The target was a transglycosylase from *Clostridium botulinum*, and the sequence shown may be only one domain of it. Bacterial enzymes of this name typically act on the glycan strands of the cell wall.

Target sequence: MENYNIVICDRCKKEINIGEDSLKEKKINNDVVKYFECDRCGKKYIYIVEDEFTMLKQNKICKLQKKVERELQGLNEKKVIKYNKDIRKIMKDVTEYQRRIKRKYENF

The binder was a nanobody, a single antibody domain that usually meets its target through three loops, CDR1, CDR2 and CDR3. Residues were numbered sequentially along each chain, not by an antibody scheme.

Starting binder: QVQLQESGGGLVQAGGSLRLSCAASGNSFFYNSYGWYRQAPGKERELVAGINYIYSTKYADSVKGRFTISRDNAKNTVYLQMNSLKPEDTAVYYCAVKRRSFDDPGFALVYWGQGTQVTVSS

Structure prediction before any mutation:
Amino acid sequence: MENYNIVICDRCKKEINIGEDSLKEKKINNDVVKYFECDRCGKKYIYIVEDEFTMLKQNKICKLQKKVERELQGLNEKKVIKYNKDIRKIMKDVTEYQRRIKRKYENF
Amino acid sequence: QVQLQESGGGLVQAGGSLRLSCAASGNSFFYNSYGWYRQAPGKERELVAGINYIYSTKYADSVKGRFTISRDNAKNTVYLQMNSLKPEDTAVYYCAVKRRSFDDPGFALVYWGQGTQVTVSS
């Protein structure tokens, strides 16, 4: 019941209910394009492109999160702040990259 | 896709404690935010506690000091430690994950578990 997200298609103005069964993937060479579609007009909305760059950055974030968890248990505030700063920087870089890489797949 | 399974609910006397667990499957935990929500009969679902990808937490005023959210990324699990339970805490508790979109101003996809019943008797 509550596993739907509602967005409005900017092309045809239909409300799109985004549930688990409406999320789709397409493998293009070594990349995975993850998207959903408006069920009225067919417009595709990419929410992430998983390519080599993005997956490497996600792995780095995962490793840093393990360090944060360890340092939280040890009450090491300075290291927690340091690692969280590193995570935020990587997340910013991935976010900017994702905006650019989606242009590569705008007509996929 | 992310799948969430809650456990740890049950019947407990007022003043007691419960620990809820939410096991996540899939590949989304490292940049997601997680939350525990609850819904009592006839009421809207409300946020109880949230934790983001850098372990920053927030709590509803009604549970501050009594409930603690935590995450274990190695086990893909989110926990809610509930202490000093009151009858008004009786509800179905849902685990949720917000999956970040990389659009600007992106949207967040929210996925819900099936819920676990918590009943606090007086």
């Amino acid at each position: 019941m509550e596993n739907y997200n509602i967005v409005i298609c900017d092309r045809c103005k239909k409300e799109i209910n985004i549930g688990e069964d409406s999320l789709k993937e397409k493998k293009i060479n070594n990349d995975v394009v993850k998207y959903f579609e408006c069920d009225r007009c067919g417009k595709k909305y990419i929410y992430i492109v998983e390519d080599e760059f993005t997956m490497l950055k996600q792995n780095k974030i995962c490793k840093l999160q393990k360090k944060v968890e360890r340092e939280l248990q040890g009450l090491n505030e300075k290291k927690v702040i340091k690692y969280n700063k590193d995570i935020r920087k990587i997340m910013k870089d991935v976010t900017e990259y994702q905006r650019r890489i989606k242009r590569k797949y705008e007509n996929f | 896709q992310v799948q969430l399974q809650e456990s740890g609910g049950g019947l407990v006397q007022a003043g007691g404690s419960l620990r809820l667990s939410c096991a996540a499957s899939g590949n989304s935990f490292f940049y997601n935010s997680y939350g525990w929500y609850r819904q009592a009969p006839g009421k809207e679902r409300e946020l109880v506690a949230g934790i983001n990808y850098i372990y920053s937490t927030k709590y509803a005023d009604s549970v501050k000091g009594r409930f603690t959210i935590s995450r274990d990324n190695a086990k893909n699990t989110v926990y809610l430690q509930m202490n000093s339970l009151k009858p008004e805490d009786t509800a179905v508790y849902y685990c949720a994950v917000k999956r970040r979109s990389f659009d600007d101003p992106g949207f967040a996809l929210v996925y819900w578990g099936q819920g676990t019943q918590v009943t606090v008797s007086s």

All structures and all outcomes described here are computational: the effects on binding were predicted from modeled structures, not measured, and none has been tested by experiment.

The site on the target combined helices and strands. Its helical part offered nonpolar side chains (Ile61, Val68, Leu72, Ile87, Met91, Val94) interspersed with polar and charged ones (Gln65, Glu69, Arg88, Gln98, Lys102). Its strands added Val7, Ile18, Phe36, Tyr45, Tyr47 and Ile48, with Lys34 and Glu50 nearby.

In the starting model, the binder's CDR1 residue Phe30 lay against target Gln58 and Ile61. From CDR2, Tyr53 met Ile87 and Met91, Ile54 met Asn84, Ile87 and Arg88, and Tyr55 met Val68, Glu69 and Leu72. In CDR3, Phe102 sat among Ile48, Met91, Val94, Thr95 and Gln98, Asp103 formed a salt bridge with Lys102, and Phe107 and Leu109 covered part of the strands. This design was the first parent. Each variant was compared with the current parent and replaced it only if it was predicted to rank higher.

## Trial 1: p.Tyr55Ile + p.Leu109Gly

The variant p.Tyr55Ile + p.Leu109Gly ranked lower than the parent, which was kept. Tyr55, in CDR2, had touched target Val68, Glu69 and Leu72; Leu109, in CDR3, had touched Asn5, Ile18 and Leu23. Neither replacement was placed reliably by the model, so no new contacts could be read. Glycine has no side chain with which to replace leucine's nonpolar contacts, which may have contributed. Because the two mutations were made together, the loss could not be assigned to either.

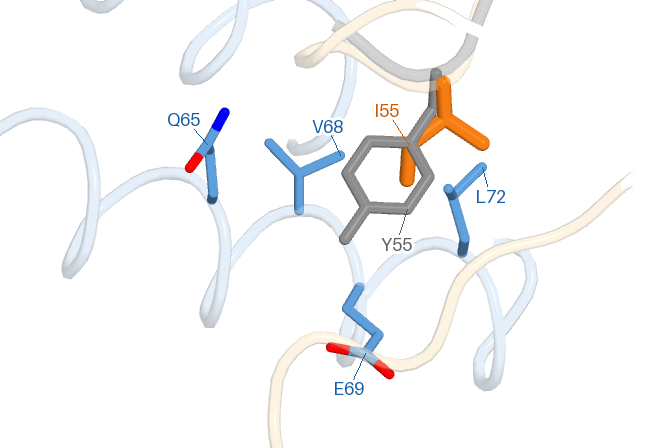
Close-up of p.Tyr55Ile laid onto the earlier design's pose, with the old side chain in gray, the new one in orange and target residues Gln65, Val68, Glu69 and Leu72 in blue. These views use one predicted model apiece and draw its polar contacts as dashes; the text goes by what most predictions agree on, which may be fewer bonds.

## Trial 2: p.Phe102Ser

The mutation p.Phe102Ser was predicted to weaken binding, and the parent stayed in place. Phe102, in CDR3, had been in contact with five target residues: Ile48, Met91, Val94, Thr95 and Gln98. The position of Ser102 was too uncertain for its contacts to be described. A likely reason for the lower rank is that serine, small and polar, could not replace a large aromatic side chain in a mostly nonpolar setting.

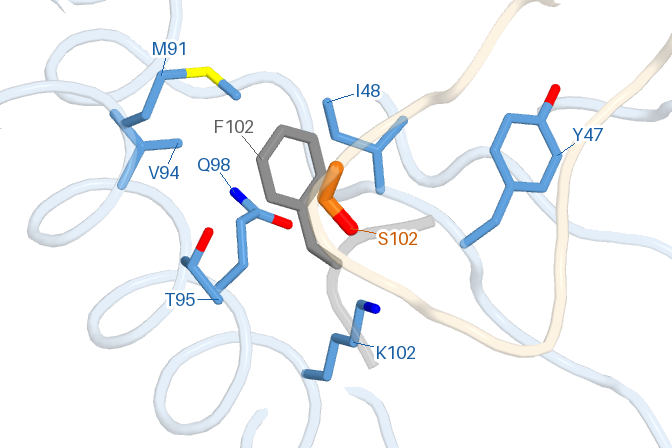
Close-up of p.Phe102Ser, with target residues including Ile48, Met91, Val94, Thr95 and Gln98.

## Trial 3: p.Phe30Trp

For p.Phe30Trp, the predicted effect was neutral, so the parent did not change. Phe30, in CDR1, had touched target Gln58 and Ile61, while its backbone hydrogen-bonded to Gln65. Trp30 kept all of this and added a side-chain hydrogen bond to Gln58 and a contact with Met91. Elsewhere, binder Asp72 no longer sat close to the like-charged Glu69. These changes look favorable on paper, yet the prediction gave them no net value, and the contacts do not show why.

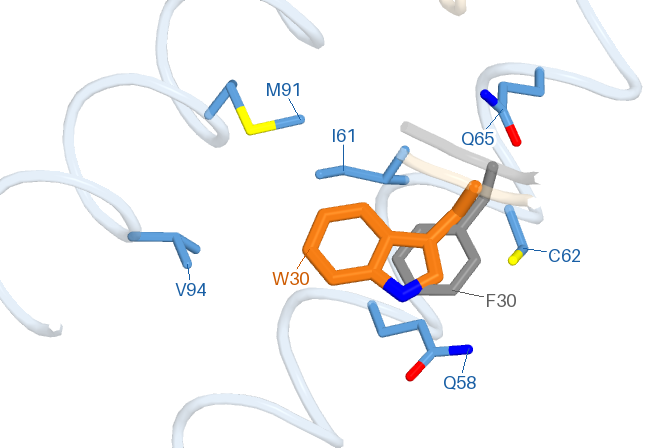
Close-up of p.Phe30Trp, with target residues including Gln58, Ile61, Gln65 and Met91.

## Trial 4: p.Arg99Gln

The variant p.Arg99Gln was about equal to the parent by the score and was not carried forward. Arg99, in CDR3, had made only a marginal contact with target Leu23. Gln99 was no better engaged, just reaching Tyr47 instead. In CDR2, Tyr55 gained a contact with Gln65. With so little interaction at position 99 before or after, a neutral result is unsurprising: removing the positive charge apparently cost nothing here.

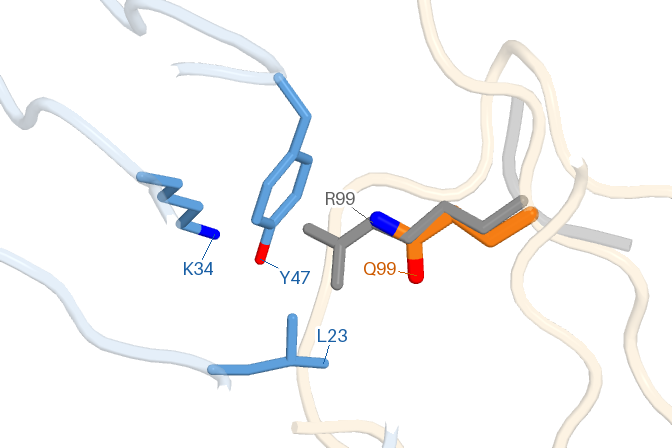
Close-up of p.Arg99Gln, with target residues Leu23, Lys34 and Tyr47.

## Trial 5: p.Arg99Leu

The same position was changed again, this time by p.Arg99Leu, which was also predicted to be neutral; the parent was retained. Leu99 made no lasting contact with the target, whereas Arg99 had made only its slight one with Leu23. Tyr55 again gained Gln65, and the proximity of Asp72 to the like-charged Glu69 disappeared. Taken with p.Arg99Gln, the result suggests that this parent was insensitive to whether residue 99 was charged, polar or nonpolar.

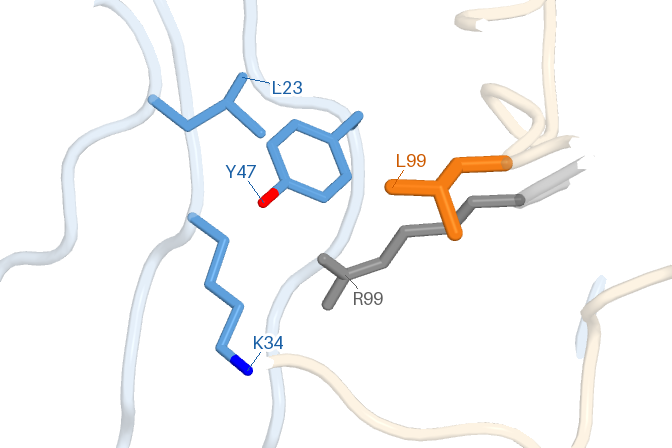
Close-up of p.Arg99Leu, with target residues Leu23, Lys34 and Tyr47.

## Trial 6: p.Tyr53Arg

The predicted effect of p.Tyr53Arg was negative, and the parent was unchanged. Tyr53, in CDR2, had rested its side chain on target Ile87 and Met91, and its backbone had hydrogen-bonded to Gln65. The model did not settle on a dependable position for Arg53. The probable difficulty was one of polarity: a positively charged side chain is a poor substitute for an aromatic one beside two nonpolar residues.

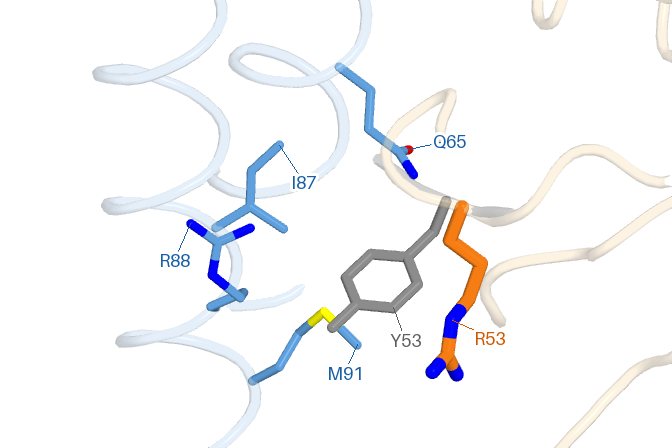
Close-up of p.Tyr53Arg, with target residues Gln65, Ile87, Arg88 and Met91.

## Trial 7: p.Tyr55Lys

The variant p.Tyr55Lys was inferior to the parent by the score and was set aside. Tyr55 had contacted Val68, Glu69 and Leu72 on the target. Lysine carries a charge opposite to that of Glu69, so a new attraction was conceivable, but the modeled side chain was too uncertain to show one. Unlike Trial 1, this variant changed position 55 alone, so the predicted loss belonged to this mutation. The contacts do not reveal its cause.

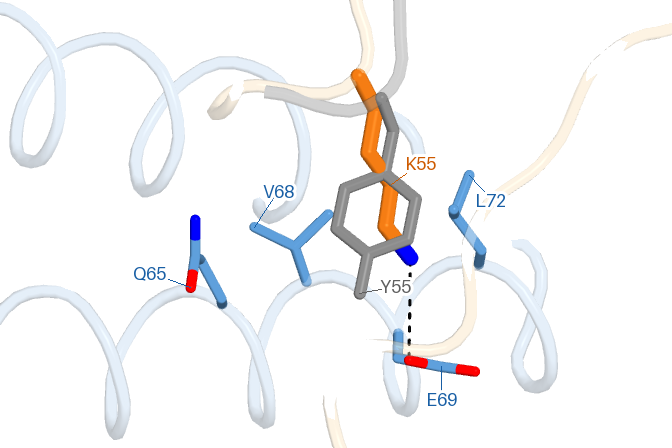
Close-up of p.Tyr55Lys, with target residues Gln65, Val68, Glu69 and Leu72.

## Trial 8: p.Leu109Ile

Replacing leucine with its isomer, p.Leu109Ile, left the predicted rank essentially unchanged, and the parent was kept. Leu109 had touched target Asn5, Ile18 and Leu23; Ile109 held only Leu23. The backbone hydrogen bond from binder Trp112 to Asn3 was also lost. The two side chains are equally nonpolar and alike in size, which may be why the variant held its rank despite making fewer contacts.

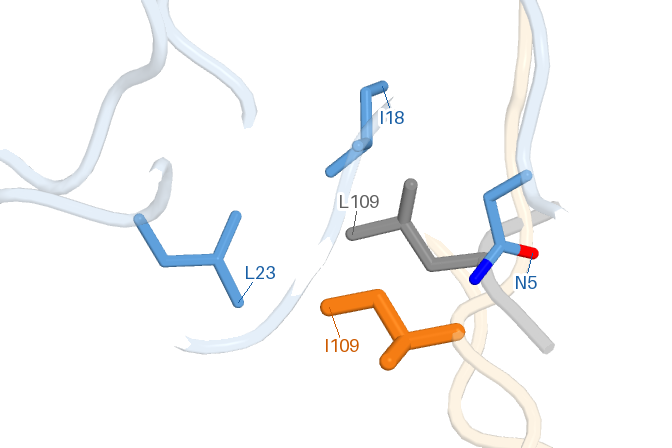
Close-up of p.Leu109Ile, with target residues Asn5, Ile18 and Leu23.

## Trial 9: p.Tyr53Phe + p.Ala108His

The paired mutations p.Tyr53Phe + p.Ala108His were predicted to be deleterious, so the parent remained. Tyr53 had contacted Ile87 and Met91, with a backbone hydrogen bond to Gln65, while Ala108, in CDR3, had only grazed Asn5. Neither new side chain had a trustworthy position. Phenylalanine keeps the aromatic ring and loses only the hydroxyl, whereas histidine is much larger than alanine. Even so, the pair was never separated, and the loss could have come from either mutation or both.

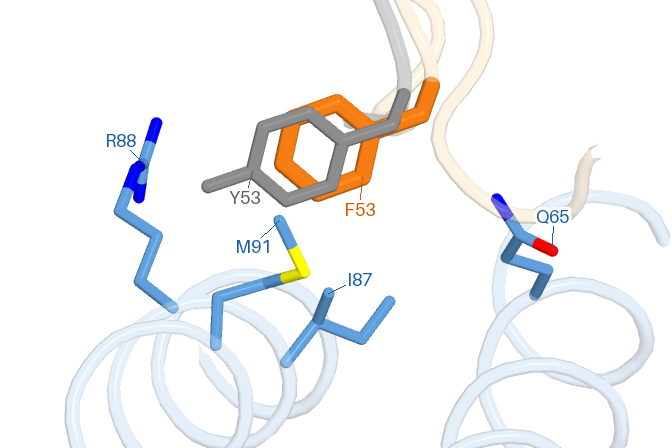
Close-up of p.Tyr53Phe, with target residues Gln65, Ile87, Arg88 and Met91.

## Trial 10: p.Phe102Val

The variant p.Phe102Val ranked level with the parent and did not replace it. Of the five target residues that Phe102 had touched, Val102 kept Val94 and Gln98 and gave up Ile48, Met91 and Thr95. Valine is smaller than phenylalanine but still nonpolar, which may explain why it was tolerated where serine was not.

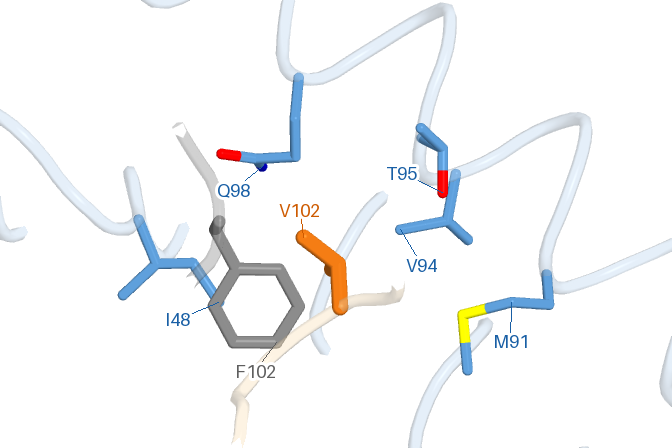
Close-up of p.Phe102Val, the old binder laid onto the new pose, with target residues Ile48, Met91, Val94, Thr95 and Gln98.

## Trial 11: p.Pro105Arg

The mutation p.Pro105Arg was predicted to strengthen binding, and the variant became the new parent. Pro105, in CDR3, had made no lasting contact with the target, whereas Arg105 lay against Tyr45. Elsewhere, Tyr55 gained Gln65, Arg100 gained Met91, and Phe102 formed a backbone-to-backbone hydrogen bond with Tyr47. There were losses too: Phe102 left Met91, Leu109 left Asn5, and the salt bridge between Asp103 and Lys102 broke. A plausible reason for the gain is that arginine's longer side chain could reach a target residue that proline did not.

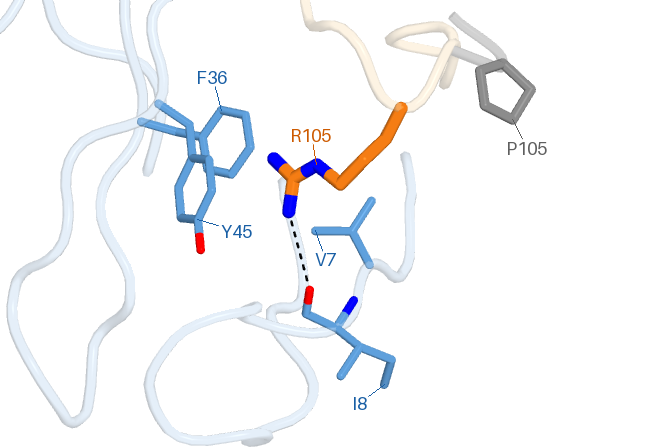
Close-up of p.Pro105Arg, the old binder laid onto the new pose, with target residues Val7, Ile8, Phe36 and Tyr45.

## Trial 12: p.Phe102Ile

In the new parent, p.Phe102Ile ranked lower and was not adopted. Phe102 now touched target Ile48, Val94, Thr95 and Gln98, and its backbone hydrogen-bonded to Tyr47 and Lys102. Ile102 kept Val94, Thr95 and Gln98 but lost Ile48 and both backbone bonds. Binder Ile54 also lost Arg88, and Arg100 lost Met91. The missing contacts may account for the result. Being nonpolar was evidently not enough here, although valine had been neutral in the earlier parent.

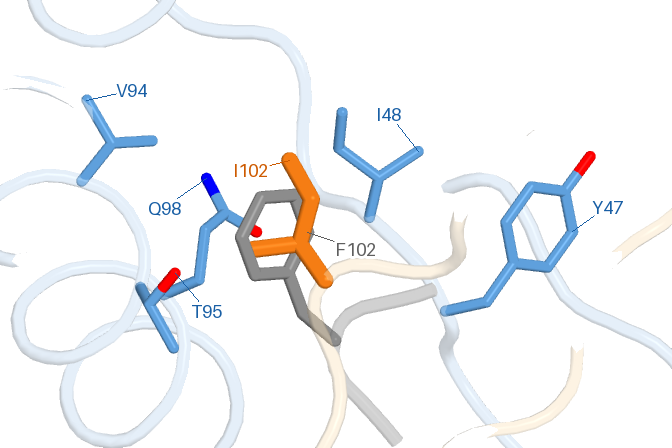
Close-up of p.Phe102Ile, with target residues Tyr47, Ile48, Val94, Thr95 and Gln98.

## Trial 13: p.Ile54Leu + p.Val110Thr

The variant p.Ile54Leu + p.Val110Thr was superior to the parent by the score and took its place. In CDR2, Leu54 reproduced the contacts of Ile54 with target Asn84, Ile87 and Arg88, including the backbone hydrogen bond to Asn84. In CDR3, Val110 had grazed Tyr4 and Asn5, and Thr110 grazed Asn3 instead. Binder Trp112 gained a contact with Asn3. These differences were too small to explain the improvement, and the mutations were not tested apart, so the credit remained shared.

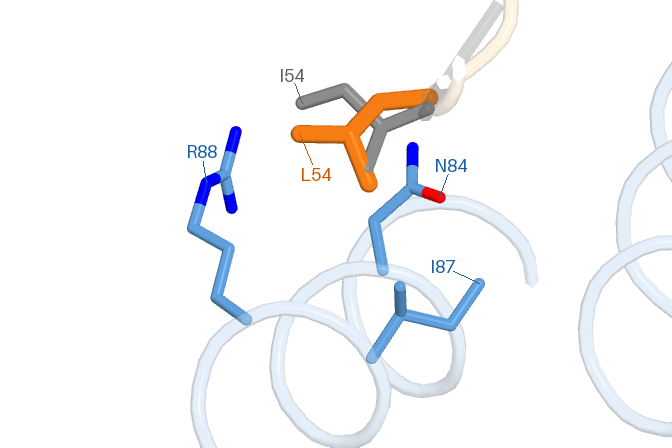
Close-up of p.Ile54Leu, with target residues Asn84, Ile87 and Arg88.

## Trial 14: p.Asp103Phe

The predicted effect of p.Asp103Phe was negative, and the parent was left as it was. Asp103, in CDR3, had touched only target Tyr47. Phe103 touched Val7, Phe36, Tyr45 and Tyr47, a larger and mostly aromatic set, while Trp112 lost Asn3. The contacts do not explain the lower rank. They do show that a longer list of neighbors need not mean stronger predicted binding.

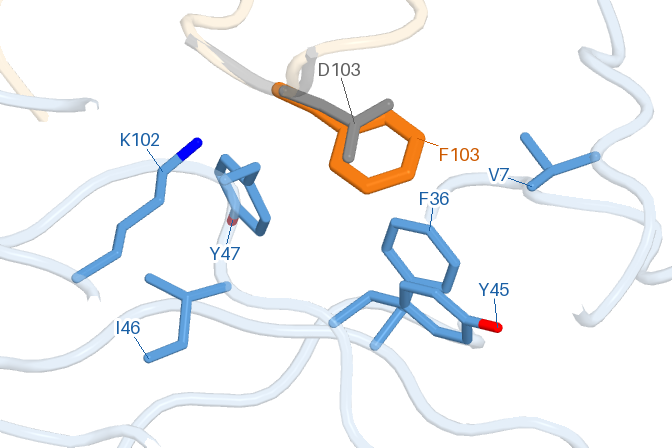
Close-up of p.Asp103Phe, with target residues including Val7, Phe36, Tyr45 and Tyr47.

## Trial 15: p.Leu54Asn

The variant p.Leu54Asn ranked far lower than the parent and was dropped. Asn54 kept the backbone hydrogen bond to target Asn84, but its side chain touched only Ile87, having lost Asn84 and Arg88. Tyr55 gained a hydrogen bond to Glu69, Asp72 came close to that same acid, and Trp112 lost Asn3. The large predicted penalty probably reflected the exchange of a nonpolar side chain for a polar one against Ile87.

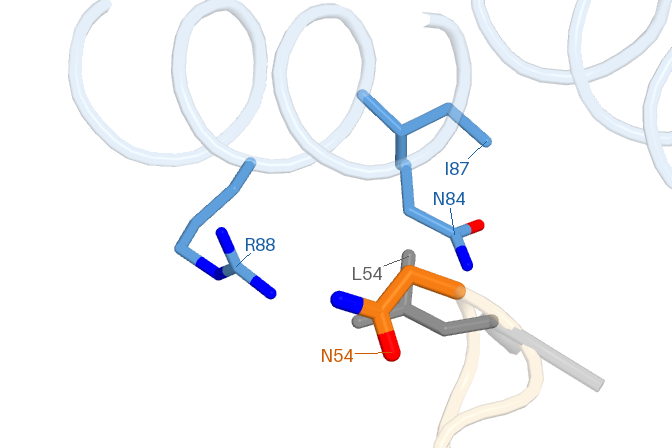
Close-up of p.Leu54Asn, with target residues Asn84, Ile87 and Arg88.

## Trial 16: p.Tyr55Ser + p.Arg105Lys

Together, p.Tyr55Ser + p.Arg105Lys were predicted to be neutral, and the parent stayed. Tyr55 had contacted target Gln65, Val68, Glu69 and Leu72; Ser55 scarcely reached the last three. Lys105 kept arginine's contacts with Val7 and Tyr45, and added a hydrogen bond to the backbone of Ile8 and a salt bridge with Asp10. Binder Arg71 also formed a salt bridge with Glu69. The new polar and charged interactions may have offset the lost tyrosine contacts, but the pair does not show what either mutation did alone.

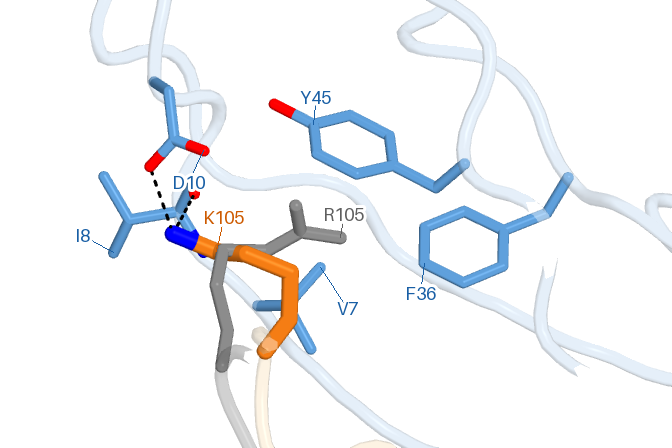
Close-up of p.Arg105Lys, with target residues Val7, Ile8, Asp10, Phe36 and Tyr45.

## Trial 17: p.Tyr31Ile

The mutation p.Tyr31Ile was predicted to be beneficial, and the variant became the parent. In CDR1, neither Tyr31 nor Ile31 made a lasting contact with the target. The changes appeared around them: binder Asn27 gained a hydrogen bond to target Glu50, and Phe29 gained contacts with Ile48 and Glu50, while Arg45 lost Met1 and Trp112 lost Asn3. Any benefit was therefore probably indirect, through neighboring CDR1 residues, though the contacts cannot prove it.

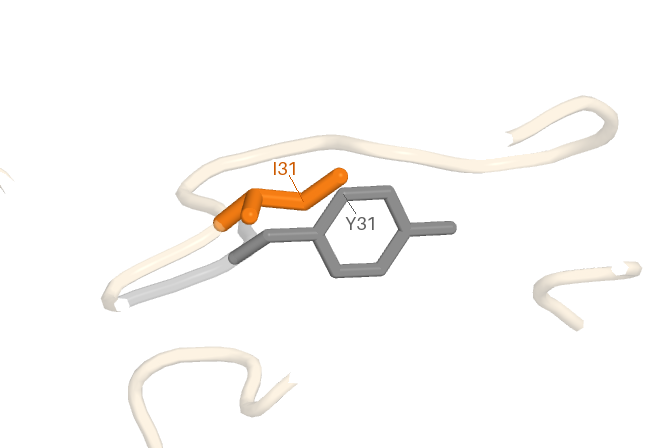
Close-up of p.Tyr31Ile, with no target residue close enough to be drawn.

## The final design

The best design overall was the Trial 17 variant, which carried p.Tyr31Ile, p.Ile54Leu, p.Pro105Arg and p.Val110Thr. It was predicted to rank far higher than the starting binder, and its interface was modeled with moderate confidence.

Final binder: QVQLQESGGGLVQAGGSLRLSCAASGNSFFINSYGWYRQAPGKERELVAGINYLYSTKYADSVKGRFTISRDNAKNTVYLQMNSLKPEDTAVYYCAVKRRSFDDRGFALTYWGQGTQVTVSS

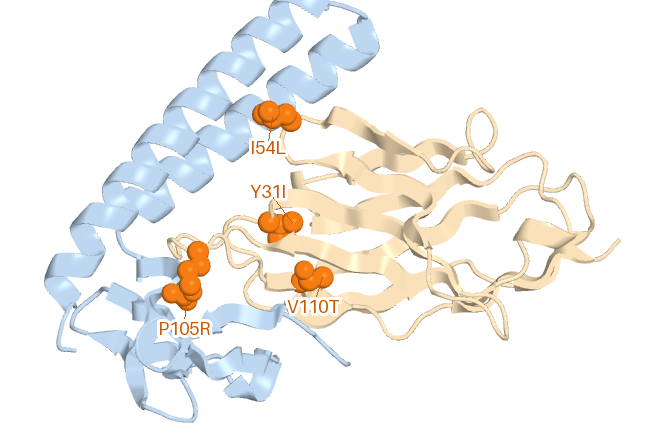
The whole final complex, with the target in pale blue, the binder in pale orange and the side chains that differ from the start as orange spheres.

## What this target wants from a binder

The predictions favored nonpolar or aromatic side chains where the binder met the target's helices. Position 54 called for a nonpolar residue, and asparagine there was the costliest change. Leucine arrived with p.Val110Thr, so its advantage over isoleucine was not established. Position 102 favored phenylalanine: serine ranked lower, as did isoleucine in a later parent, and valine was merely neutral. Tyrosine was the safest choice at position 53, where arginine should be avoided; the result for phenylalanine was clouded by its partner mutation.

At position 55, tyrosine was favored over lysine. Serine was tolerated only alongside p.Arg105Lys, so its own effect is unknown. Near the strands, position 105 favored a long, positively charged side chain. Arginine improved on proline, and lysine offered plausible contacts but was tested only with p.Tyr55Ser. Position 103 favored aspartate over phenylalanine, despite the latter's extra contacts.

Other positions were more forgiving. Tryptophan matched phenylalanine at 30, isoleucine matched leucine at 109, and glutamine and leucine matched arginine at 99 in the starting design. Isoleucine at 31 was favored without touching the target, a reminder that residues beside an interface can matter too.